# Swapping side chains on a minibinder for a MarR family regulator

The target was a MarR family transcriptional regulator from Pseudomonadota.

Target sequence: MLVSYVVLGNNAVTNRYIEKVYGMPVHAWSTLFAISMFPGIRAKEIKQLFPRPQNTISRAASLLDARGLIRQETSPTDAREKRLYITDKGAEILAEIRATSLERQEELFAPLDEAERETFFRLARKIADGPQLLTSRAMDPAGAETRERRDASA

Starting binder sequence: GDGDDGDEEEYNRMLFAISMSLLESIEDNYEAGKISKKTRDFFKRKVRKSISNGEKDVSVAASIFSDFLKAVEAAQ

Backbone model:
Amino acid sequence: MLVSYVVLGNNAVTNRYIEKVYGMPVHAWSTLFAISMFPGIRAKEIKQLFPRPQNTISRAASLLDARGLIRQETSPTDAREKRLYITDKGAEILAEIRATSLERQEELFAPLDEAERETFFRLARKIADGPQLLTSRAMDPAGAETRERRDASA
Amino acid sequence: GDGDDGDEEEYNRMLFAISMSLLESIEDNYEAGKISKKTRDFFKRKVRKSISNGEKDVSVAASIFSDFLKAVEAAQ
């Protein structure tokens, strides 16, 4: 509950800022970021990282290309798939957003002193490193299906 | 019950969150000097390979993230 409020609240603030100031909804921003991380990535591969309808990523790539933030090349080994590369202008915009995001992080954690921040991140990491973060015995859909089949046969 | 699209959308949101957080963490730690270029490139390659194999399993992305966090700690 409270952890979700912190994460979702910060995400709403940052995503709104990027959209209002740079005209990039989250799928365009995530597309630009993925291209910067993986030069030559294809739109279908971005969808596997950031699952969205195929036309959403294609529209994002078209928007970024039209603004000169990326360029597209025909693959020398597969002419049917275009490979995506960040431009110098795209890298500048990305660097601006990341610098503003760093400033936002300092603002977000300003209520915590250094020892409190250290404790907060250590505890968060302890939860994040455990298998229980992304798997659950209590909330396993397979377990729920087994219970339903067992109850139905009773 | 609930719509079938609800389950797919929940998995998609989870994979997005893990993948986005992992990639940001890789770059943030590299830019902060907390990991070497070799470590950054190794984990970026693991993510890239997972994509190339068509892997959509959230547990695979989470495993890469967990290994990365351990590597950051070890680089202390």

All structures and binding effects described here came from computation, and none was measured.

## Round 1

The first swap was p.Arg48Asn. On the binder's second helix, Arg48 lay against target Phe38 and formed a salt bridge with target Glu45, though it also sat near the target's positive Arg83. Introducing the swap sharply decreased predicted affinity.

The variant could not be placed reliably on the target. Asparagine is short and neutral, so it presumably supplied neither the charge pair nor the long stem that had covered the aromatic ring. The starting design remained the incumbent.

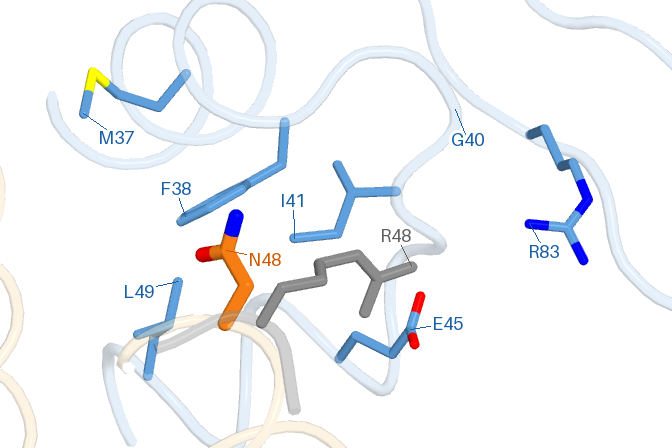
The p.Arg48Asn variant laid onto the earlier design's pose, with the old side chain gray, the new one orange, and target residues including Phe38, Glu45 and Arg83 blue. In every panel, a dashed line is a polar contact in that particular model; the description keeps to bonds found in a majority of the models.

## Round 2

This round combined p.Asp28Leu, p.Gly54Leu and p.Glu73Ser. In the binder, Asp28 on helix 1 paired with target Arg98, loop residue Gly54 grazed target Gln48, and Glu73 on helix 3 lay near the like-charged target Asp129. In the model, the trio probably made little difference to binding, and it was not kept.

Leu54 settled against the target's Lys44 and Gln48, while Leu28 and Ser73 only brushed target Leu102 and Arg125, respectively. Either the lost salt bridge mattered little or gains elsewhere offset it.

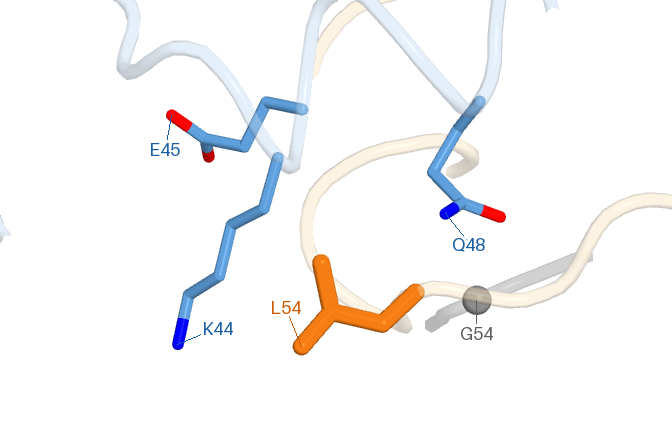
The p.Gly54Leu swap beside target Lys44, Glu45 and Gln48.

## Round 3

The swap p.Asp57Asn neutralized a binder loop residue that had no lasting contact with the target. It appeared beneficial to predicted binding, and the variant became the incumbent.

Asn57 made no lasting contact either. Target Leu134 now met binder Val58 instead of binder Ile18, hinting at a small rearrangement, but the contacts did not explain the gain.

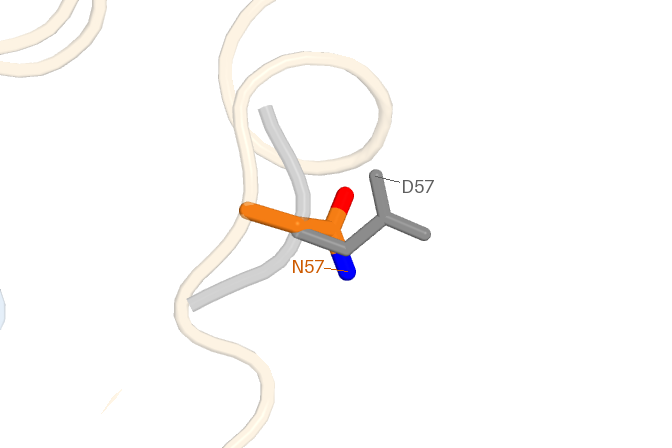
The p.Asp57Asn swap, with no target residue near enough to draw.

## Round 4

Next came p.Phe16Met, p.Glu31Lys and p.Val58Phe. On the binder's first helix, Phe16 nestled against target Val26, Ser30 and Phe50, and Glu31 just reached target Arg98; on its third, Val58 touched target Leu134. Introducing the three swaps greatly decreased computed affinity, so the incumbent stood.

Met16 exchanged target Ser30 for Arg52, Lys31 put a positive charge beside target Arg98, and Phe58 stayed on target Leu134. Loss of the ring at position 16 and charge repulsion were both plausible causes, but they could not be separated.

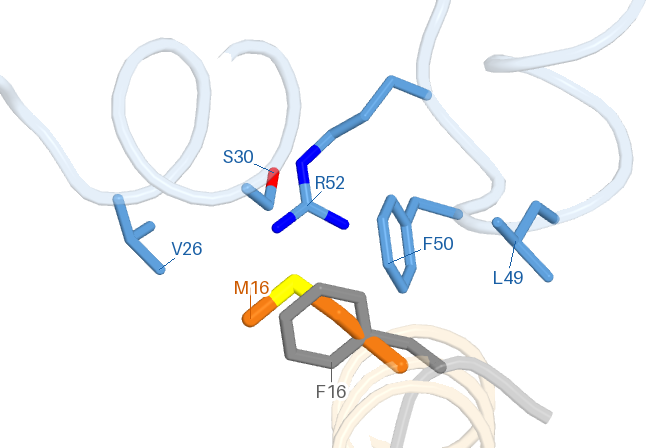
The p.Phe16Met swap among target Val26, Ser30, Phe50 and Arg52.

## Round 5

Here p.Phe16Met came with p.Glu27Asp and p.Ala62Leu. Binder Phe16 had the same partners as before, Glu27 on helix 1 lay along target Phe33, Met37 and Arg98, and Ala62 on helix 3 skimmed target Leu134. The set probably impaired binding, by a wide predicted margin, and was dropped.

Met16 touched target Phe50 and Arg52 but neither Val26 nor Ser30. Asp27 gained a salt bridge to target Arg98, and Leu62 took over from binder Val58 on target Leu134. Suspicion fell on the methionine shared with round 4, although it was never tested alone.

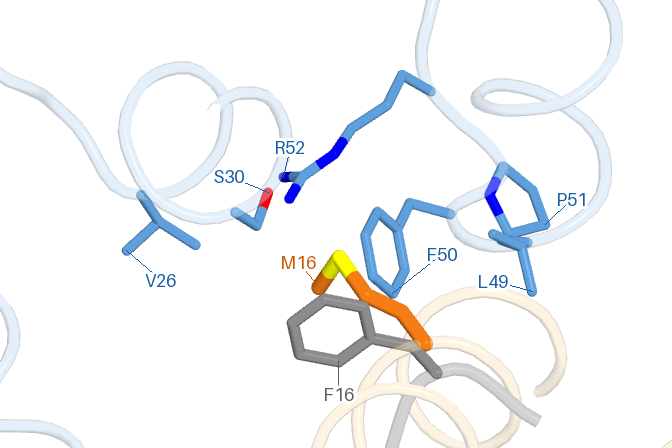
The p.Phe16Met swap with target Val26, Ser30, Phe50, Pro51 and Arg52.

## Round 6

The swap p.Leu15Phe enlarged a helix 1 residue that rested on target Pro51. It appeared detrimental to modelled binding and was not carried forward.

Phe15 leaned on target Leu49 instead. Binder Ser19 lost both its packing and its hydrogen bond to that residue's backbone, and binder Phe16 left target Val26. The rigid ring seemed to have nudged the helix out of its seat.

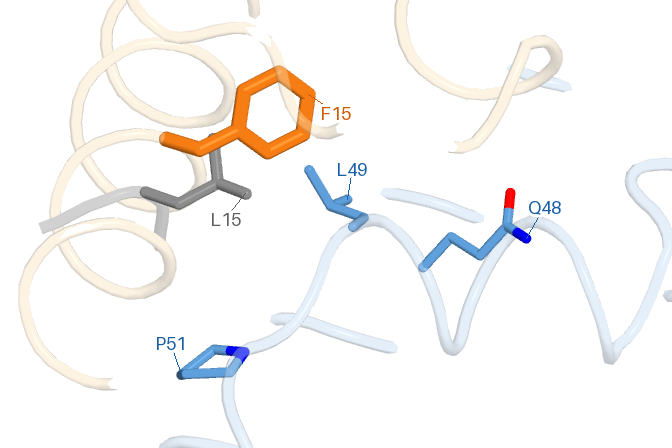
The p.Leu15Phe swap next to target Gln48, Leu49 and Pro51.

## Round 7

This round paired p.Met20Leu with p.Leu69Phe. Binder Met20, on helix 1, contacted target Trp29, Ser30, Phe33 and Phe50, while binder Leu69, on helix 3, lay against target Arg125. Introducing both increased predicted affinity, giving a new incumbent.

Leu20 retained target Ser30, Phe33 and Phe50, and Phe69 stayed on target Arg125. Leucine may have filled the aromatic patch with less flexibility to lose, and a phenyl ring can stack on arginine. Either swap could have supplied the gain.

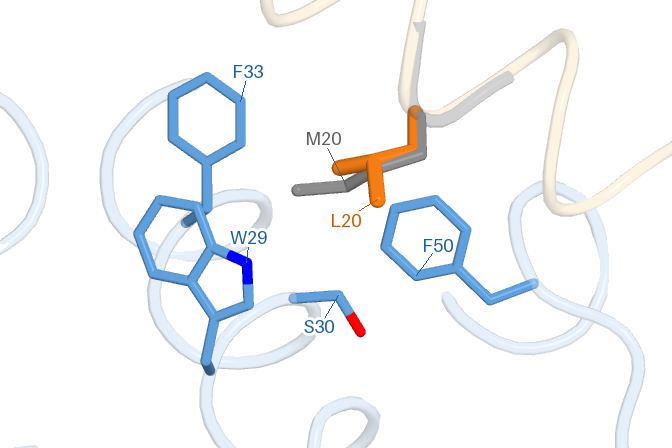
The p.Met20Leu swap amid target Trp29, Ser30, Phe33 and Phe50.

## Round 8

The swaps were p.Asn12Leu and p.Arg48Thr. Binder Asn12, on helix 1, touched target Pro51; binder Arg48 lay across target Phe38 and Ile41 and paired with target Glu45. By the prediction, the pair probably impaired binding severely, and the incumbent stayed.

No trustworthy bound arrangement emerged. The echo of round 1 pointed to loss of the arginine, though Leu12 may have contributed.

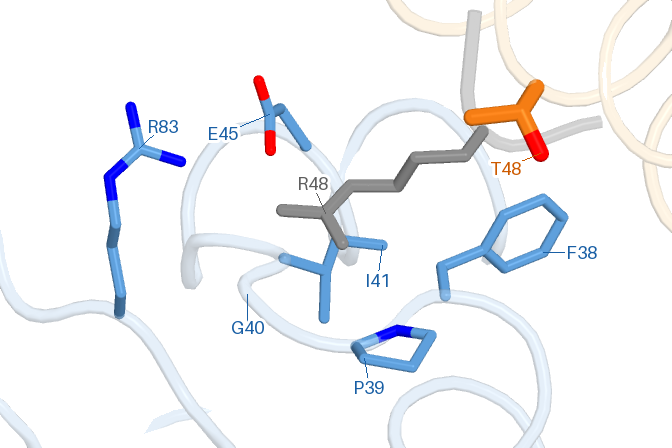
The p.Arg48Thr swap near target Phe38, Ile41, Glu45 and Arg83.

## Round 9

The lone swap p.Phe16His changed the binder ring that sat against target Ser30 and Phe50. It appeared detrimental to predicted binding and was set aside.

His16 held on to target Phe50 only. A smaller, more polar ring seemed to fill this site less well, consistent with both methionine variants.

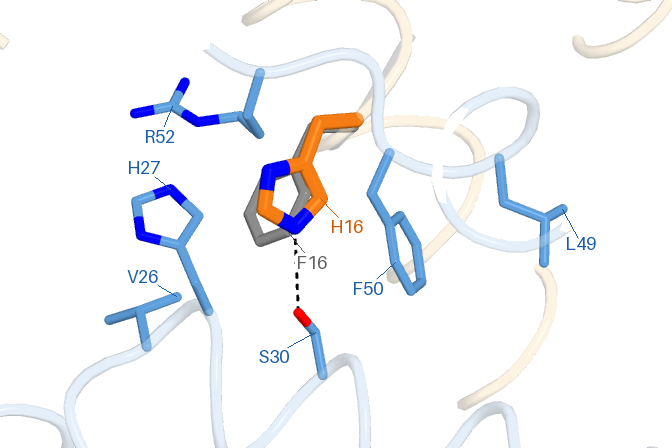
The p.Phe16His swap with target Val26, Ser30 and Phe50.

## Round 10

The swap p.Asp2Asn removed a charge near the binder's N terminus, where Asp2 had no regular partner on the target. Introducing it left computed affinity essentially unchanged, and it was not retained.

Asn2 likewise found no partner, which probably explained the indifference.

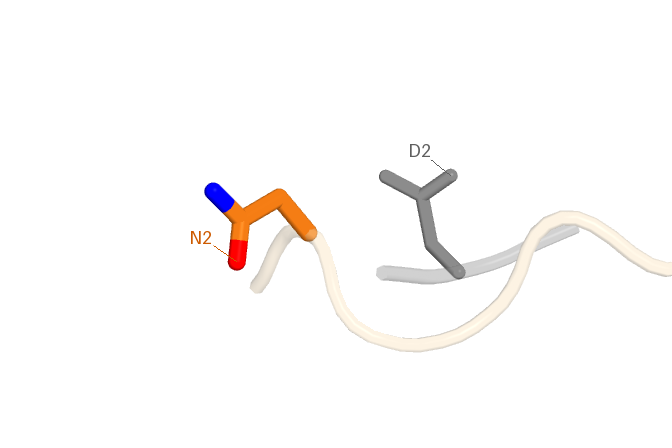
The p.Asp2Asn swap, with the old binder laid onto the new pose and no target residue close enough to show.

## Round 11

This round brought p.Leu23Phe, p.Ala62Leu and p.Ser66Leu. Binder Leu23, on helix 1, fitted against target Phe33, Met37 and Phe38. On binder helix 3, Ala62 grazed target Leu134 and Ser66 hydrogen-bonded to target Asp129. Together the swaps probably impaired binding, with a large modelled loss, and were discarded.

Phe23 additionally reached target Ala34, Leu49 and Phe50, but binder Ser19 stopped packing against that leucine. Leu62 brushed target Leu133, and Leu66 traded the hydrogen bond for contact with target Ala128. Crowding or the lost polar bond may have outweighed the extra contacts.

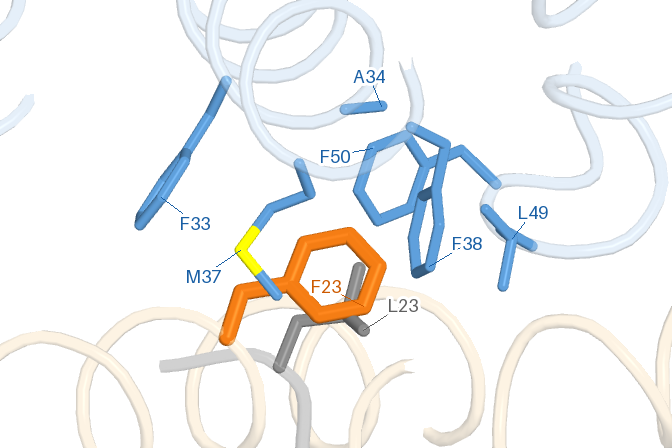
The p.Leu23Phe swap surrounded by target Phe33, Ala34, Met37, Phe38, Leu49 and Phe50.

## Round 12

The next set was p.Asn12Tyr, p.Glu24Phe and p.Lys44Ile. On binder helix 1, Asn12 met target Pro51 and Glu24 met target Phe33; on helix 2, Lys44 lay against target Met37 and hydrogen-bonded to its backbone. The combination appeared highly detrimental to computed binding, leaving the incumbent in place.

Tyr12 kept target Pro51, Phe24 added target Trp29, and Ile44 touched target Met37 and Phe38. Isoleucine's side chain cannot donate a hydrogen bond, a plausible cost, although the two new rings may also have fitted poorly.

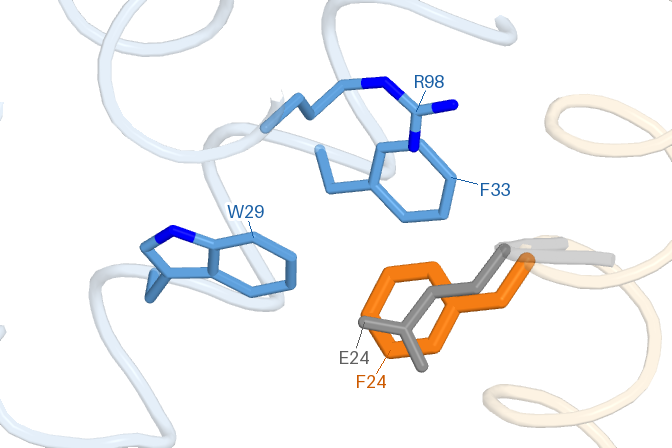
The p.Glu24Phe swap beside target Trp29, Phe33 and Arg98.

## Round 13

Three swaps fell on helix 1: p.Leu15Ser, p.Leu20Phe and p.Glu27Lys. Leu15 had rested on target Pro51, Leu20 on target Ser30, Phe33 and Phe50, and Glu27 on target Phe33 and Met37. Introducing them decreased predicted affinity steeply, and none was kept.

Ser15 still touched the proline, Phe20 added target Trp29, and Lys27 came up against target Arg98. As in round 4, a lysine near that arginine suggested repulsion, but serine's small surface and phenylalanine's bulk were also candidates.

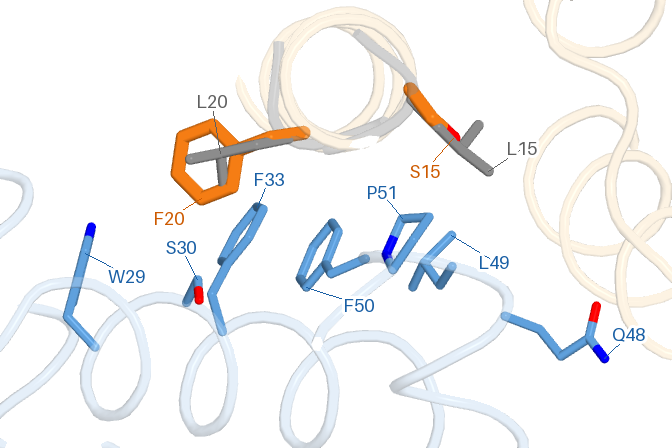
The p.Leu20Phe and p.Leu15Ser swaps with target Trp29, Ser30, Phe33, Phe50 and Pro51.

## Round 14

The swaps p.Arg13Trp, on helix 1, and p.Glu55Gln, in a loop, replaced binder residues with no persistent target contact. They probably impaired binding, according to the model, and the incumbent held.

Trp13 only skimmed target Arg52, and Gln55 remained unengaged. The contacts offered no clear reason for the loss.

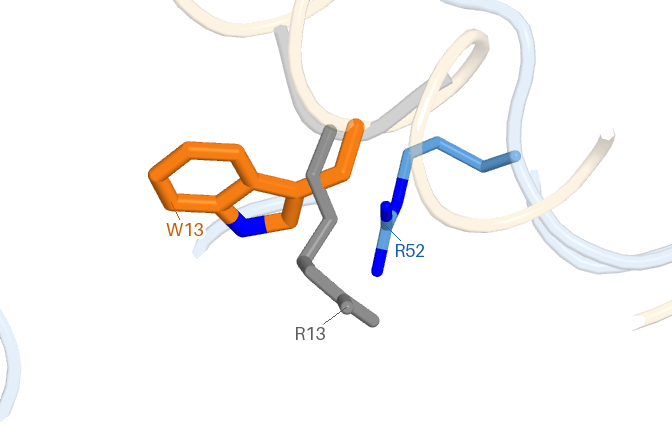
The p.Arg13Trp swap near target Arg52.

## Round 15

This round joined p.Asp28Met, p.Ser66Thr and p.Phe69Val. Binder Asp28 had formed a salt bridge with target Arg98, Ser66 a hydrogen bond with target Asp129, and Phe69 a packing contact with target Arg125. The set appeared strongly detrimental to predicted binding and was dropped.

Met28 moved onto target Leu102, Thr66 scarcely reached target Asp129, and Val69 offered target Arg125 a smaller surface. Losing the same salt bridge had been tolerated in round 2, so the helix 3 swaps were reasonable suspects, though unproven.

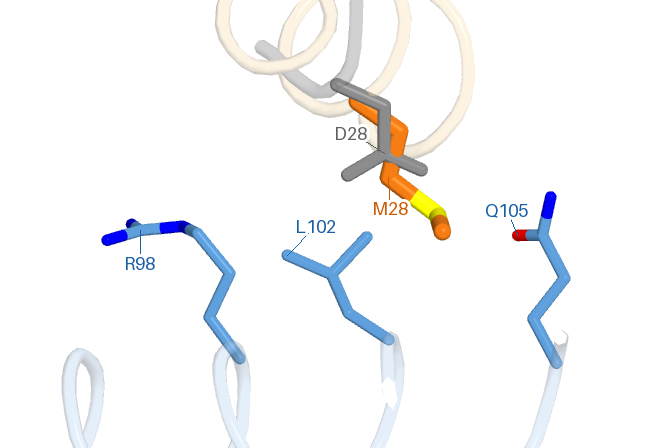
The p.Asp28Met swap with target Arg98, Leu102 and Gln105.

## Round 16

The swaps were p.Tyr11Glu, p.Glu24Met and p.Lys56Met. On binder helix 1, Tyr11 had no stable target contact and Glu24 touched target Phe33; binder loop residue Lys56 lay on target Pro51. Introducing all three increased modelled affinity, and this design became the incumbent.

Glu11 found no target partner, Met24 spanned target Trp29 and Phe33, and Met56 shifted to target Gln48. Binder Ser52 also gained a hydrogen bond to target Glu45. A flexible, nonpolar chain at position 24 may have suited the aromatic pair better than glutamate or the rigid ring of round 12, but its share of the gain was not isolated.

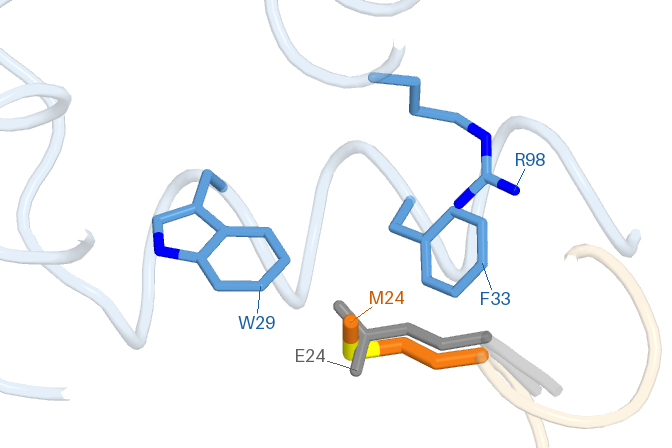
The p.Glu24Met swap beside target Trp29, Phe33 and Arg98.

## Round 17

The swap p.Leu15Met again altered the binder leucine resting on target Pro51. It probably made no real difference to computed binding, so leucine stayed.

Met15 kept the proline and also reached target Leu49. Unlike phenylalanine, this pliable chain apparently fitted without disturbing its neighbors' contacts.

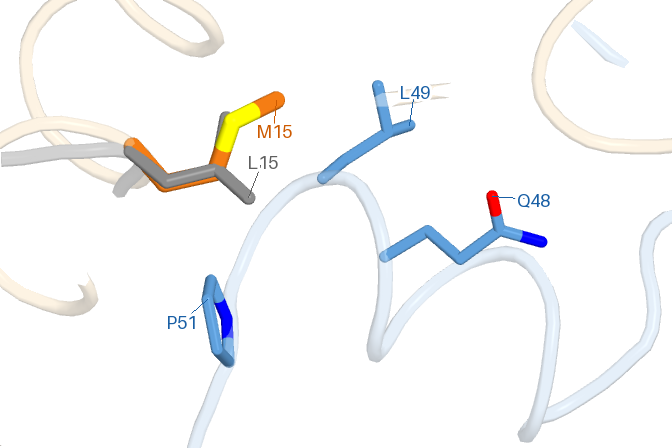
The p.Leu15Met swap next to target Gln48, Leu49 and Pro51.

## Round 18

This round paired p.Glu31Trp with p.Met56Val. Binder Glu31 had formed a salt bridge with target Arg98, and binder Met56 had leaned on target Gln48. The pair appeared inconsequential for predicted binding and was not adopted.

Trp31 lay against target Arg98, which also lost its bridge to binder Asp28, while Val56 touched target Gln48 and Leu49. New packing may have compensated for the charge pairs, or they may have been worth little.

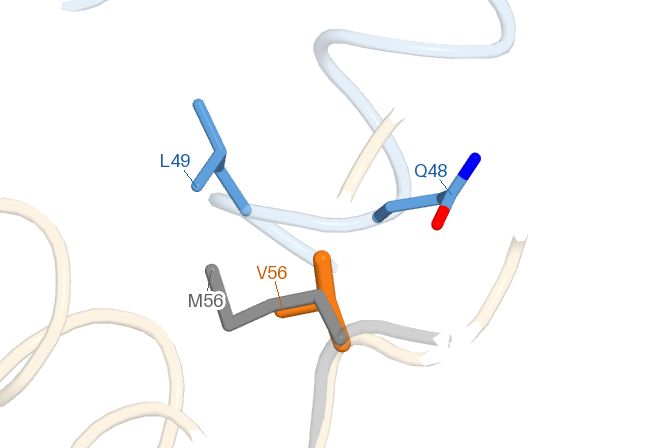
The p.Met56Val swap with target Gln48 and Leu49.

## The resulting design and what the target favored

The best design was that of round 16, predicted to bind far better than the start. It carried p.Tyr11Glu, p.Met20Leu, p.Glu24Met, p.Lys56Met, p.Asp57Asn and p.Leu69Phe.

Final binder sequence: GDGDDGDEEEENRMLFAISLSLLMSIEDNYEAGKISKKTRDFFKRKVRKSISNGEMNVSVAASIFSDFFKAVEAAQ

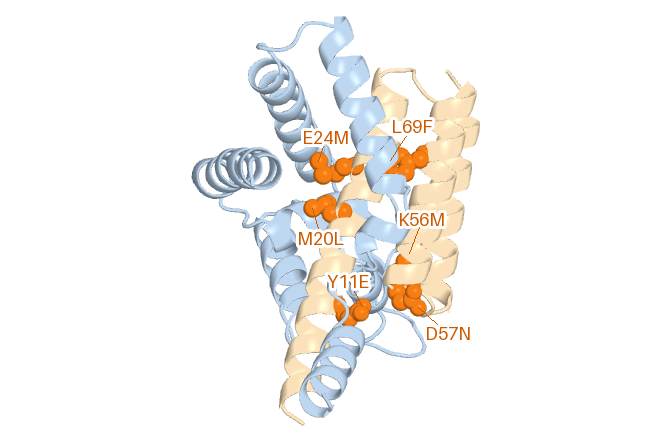
The whole final complex, with the target pale blue, the binder pale orange and the side chains changed from the start as orange spheres.

The predictions favored a largely nonpolar face on binder helix 1, matched in size to the target surface around Trp29, Phe33, Met37, Phe38, Phe50 and Pro51. In the binder, that meant phenylalanine at 16, leucine or methionine at 15, and Ser19 placed to bond with the backbone of target Leu49. Combined swaps supported, less directly, leucines at 20 and 23 and methionine at 24.

On binder helix 2, the clearest preference was for Arg48, long and positive, reaching target Phe38 and Glu45. The best design also retained binder Lys44 as a donor to the backbone of target Met37, and set binder Phe69 against target Arg125. In the binder loop, asparagine was preferred to aspartate at 57, for no evident reason.

The predictions disfavored short, neutral replacements for binder Arg48 and less hydrophobic or nonaromatic ones for Phe16. Every design with a new aromatic ring at binder position 15, 20, 23 or 24 fared worse, as did those with lysine at 27 or 31, although only position 15 was tested alone. Near target Arg98, the salt bridges seemed replaceable, but positive charge looked best avoided.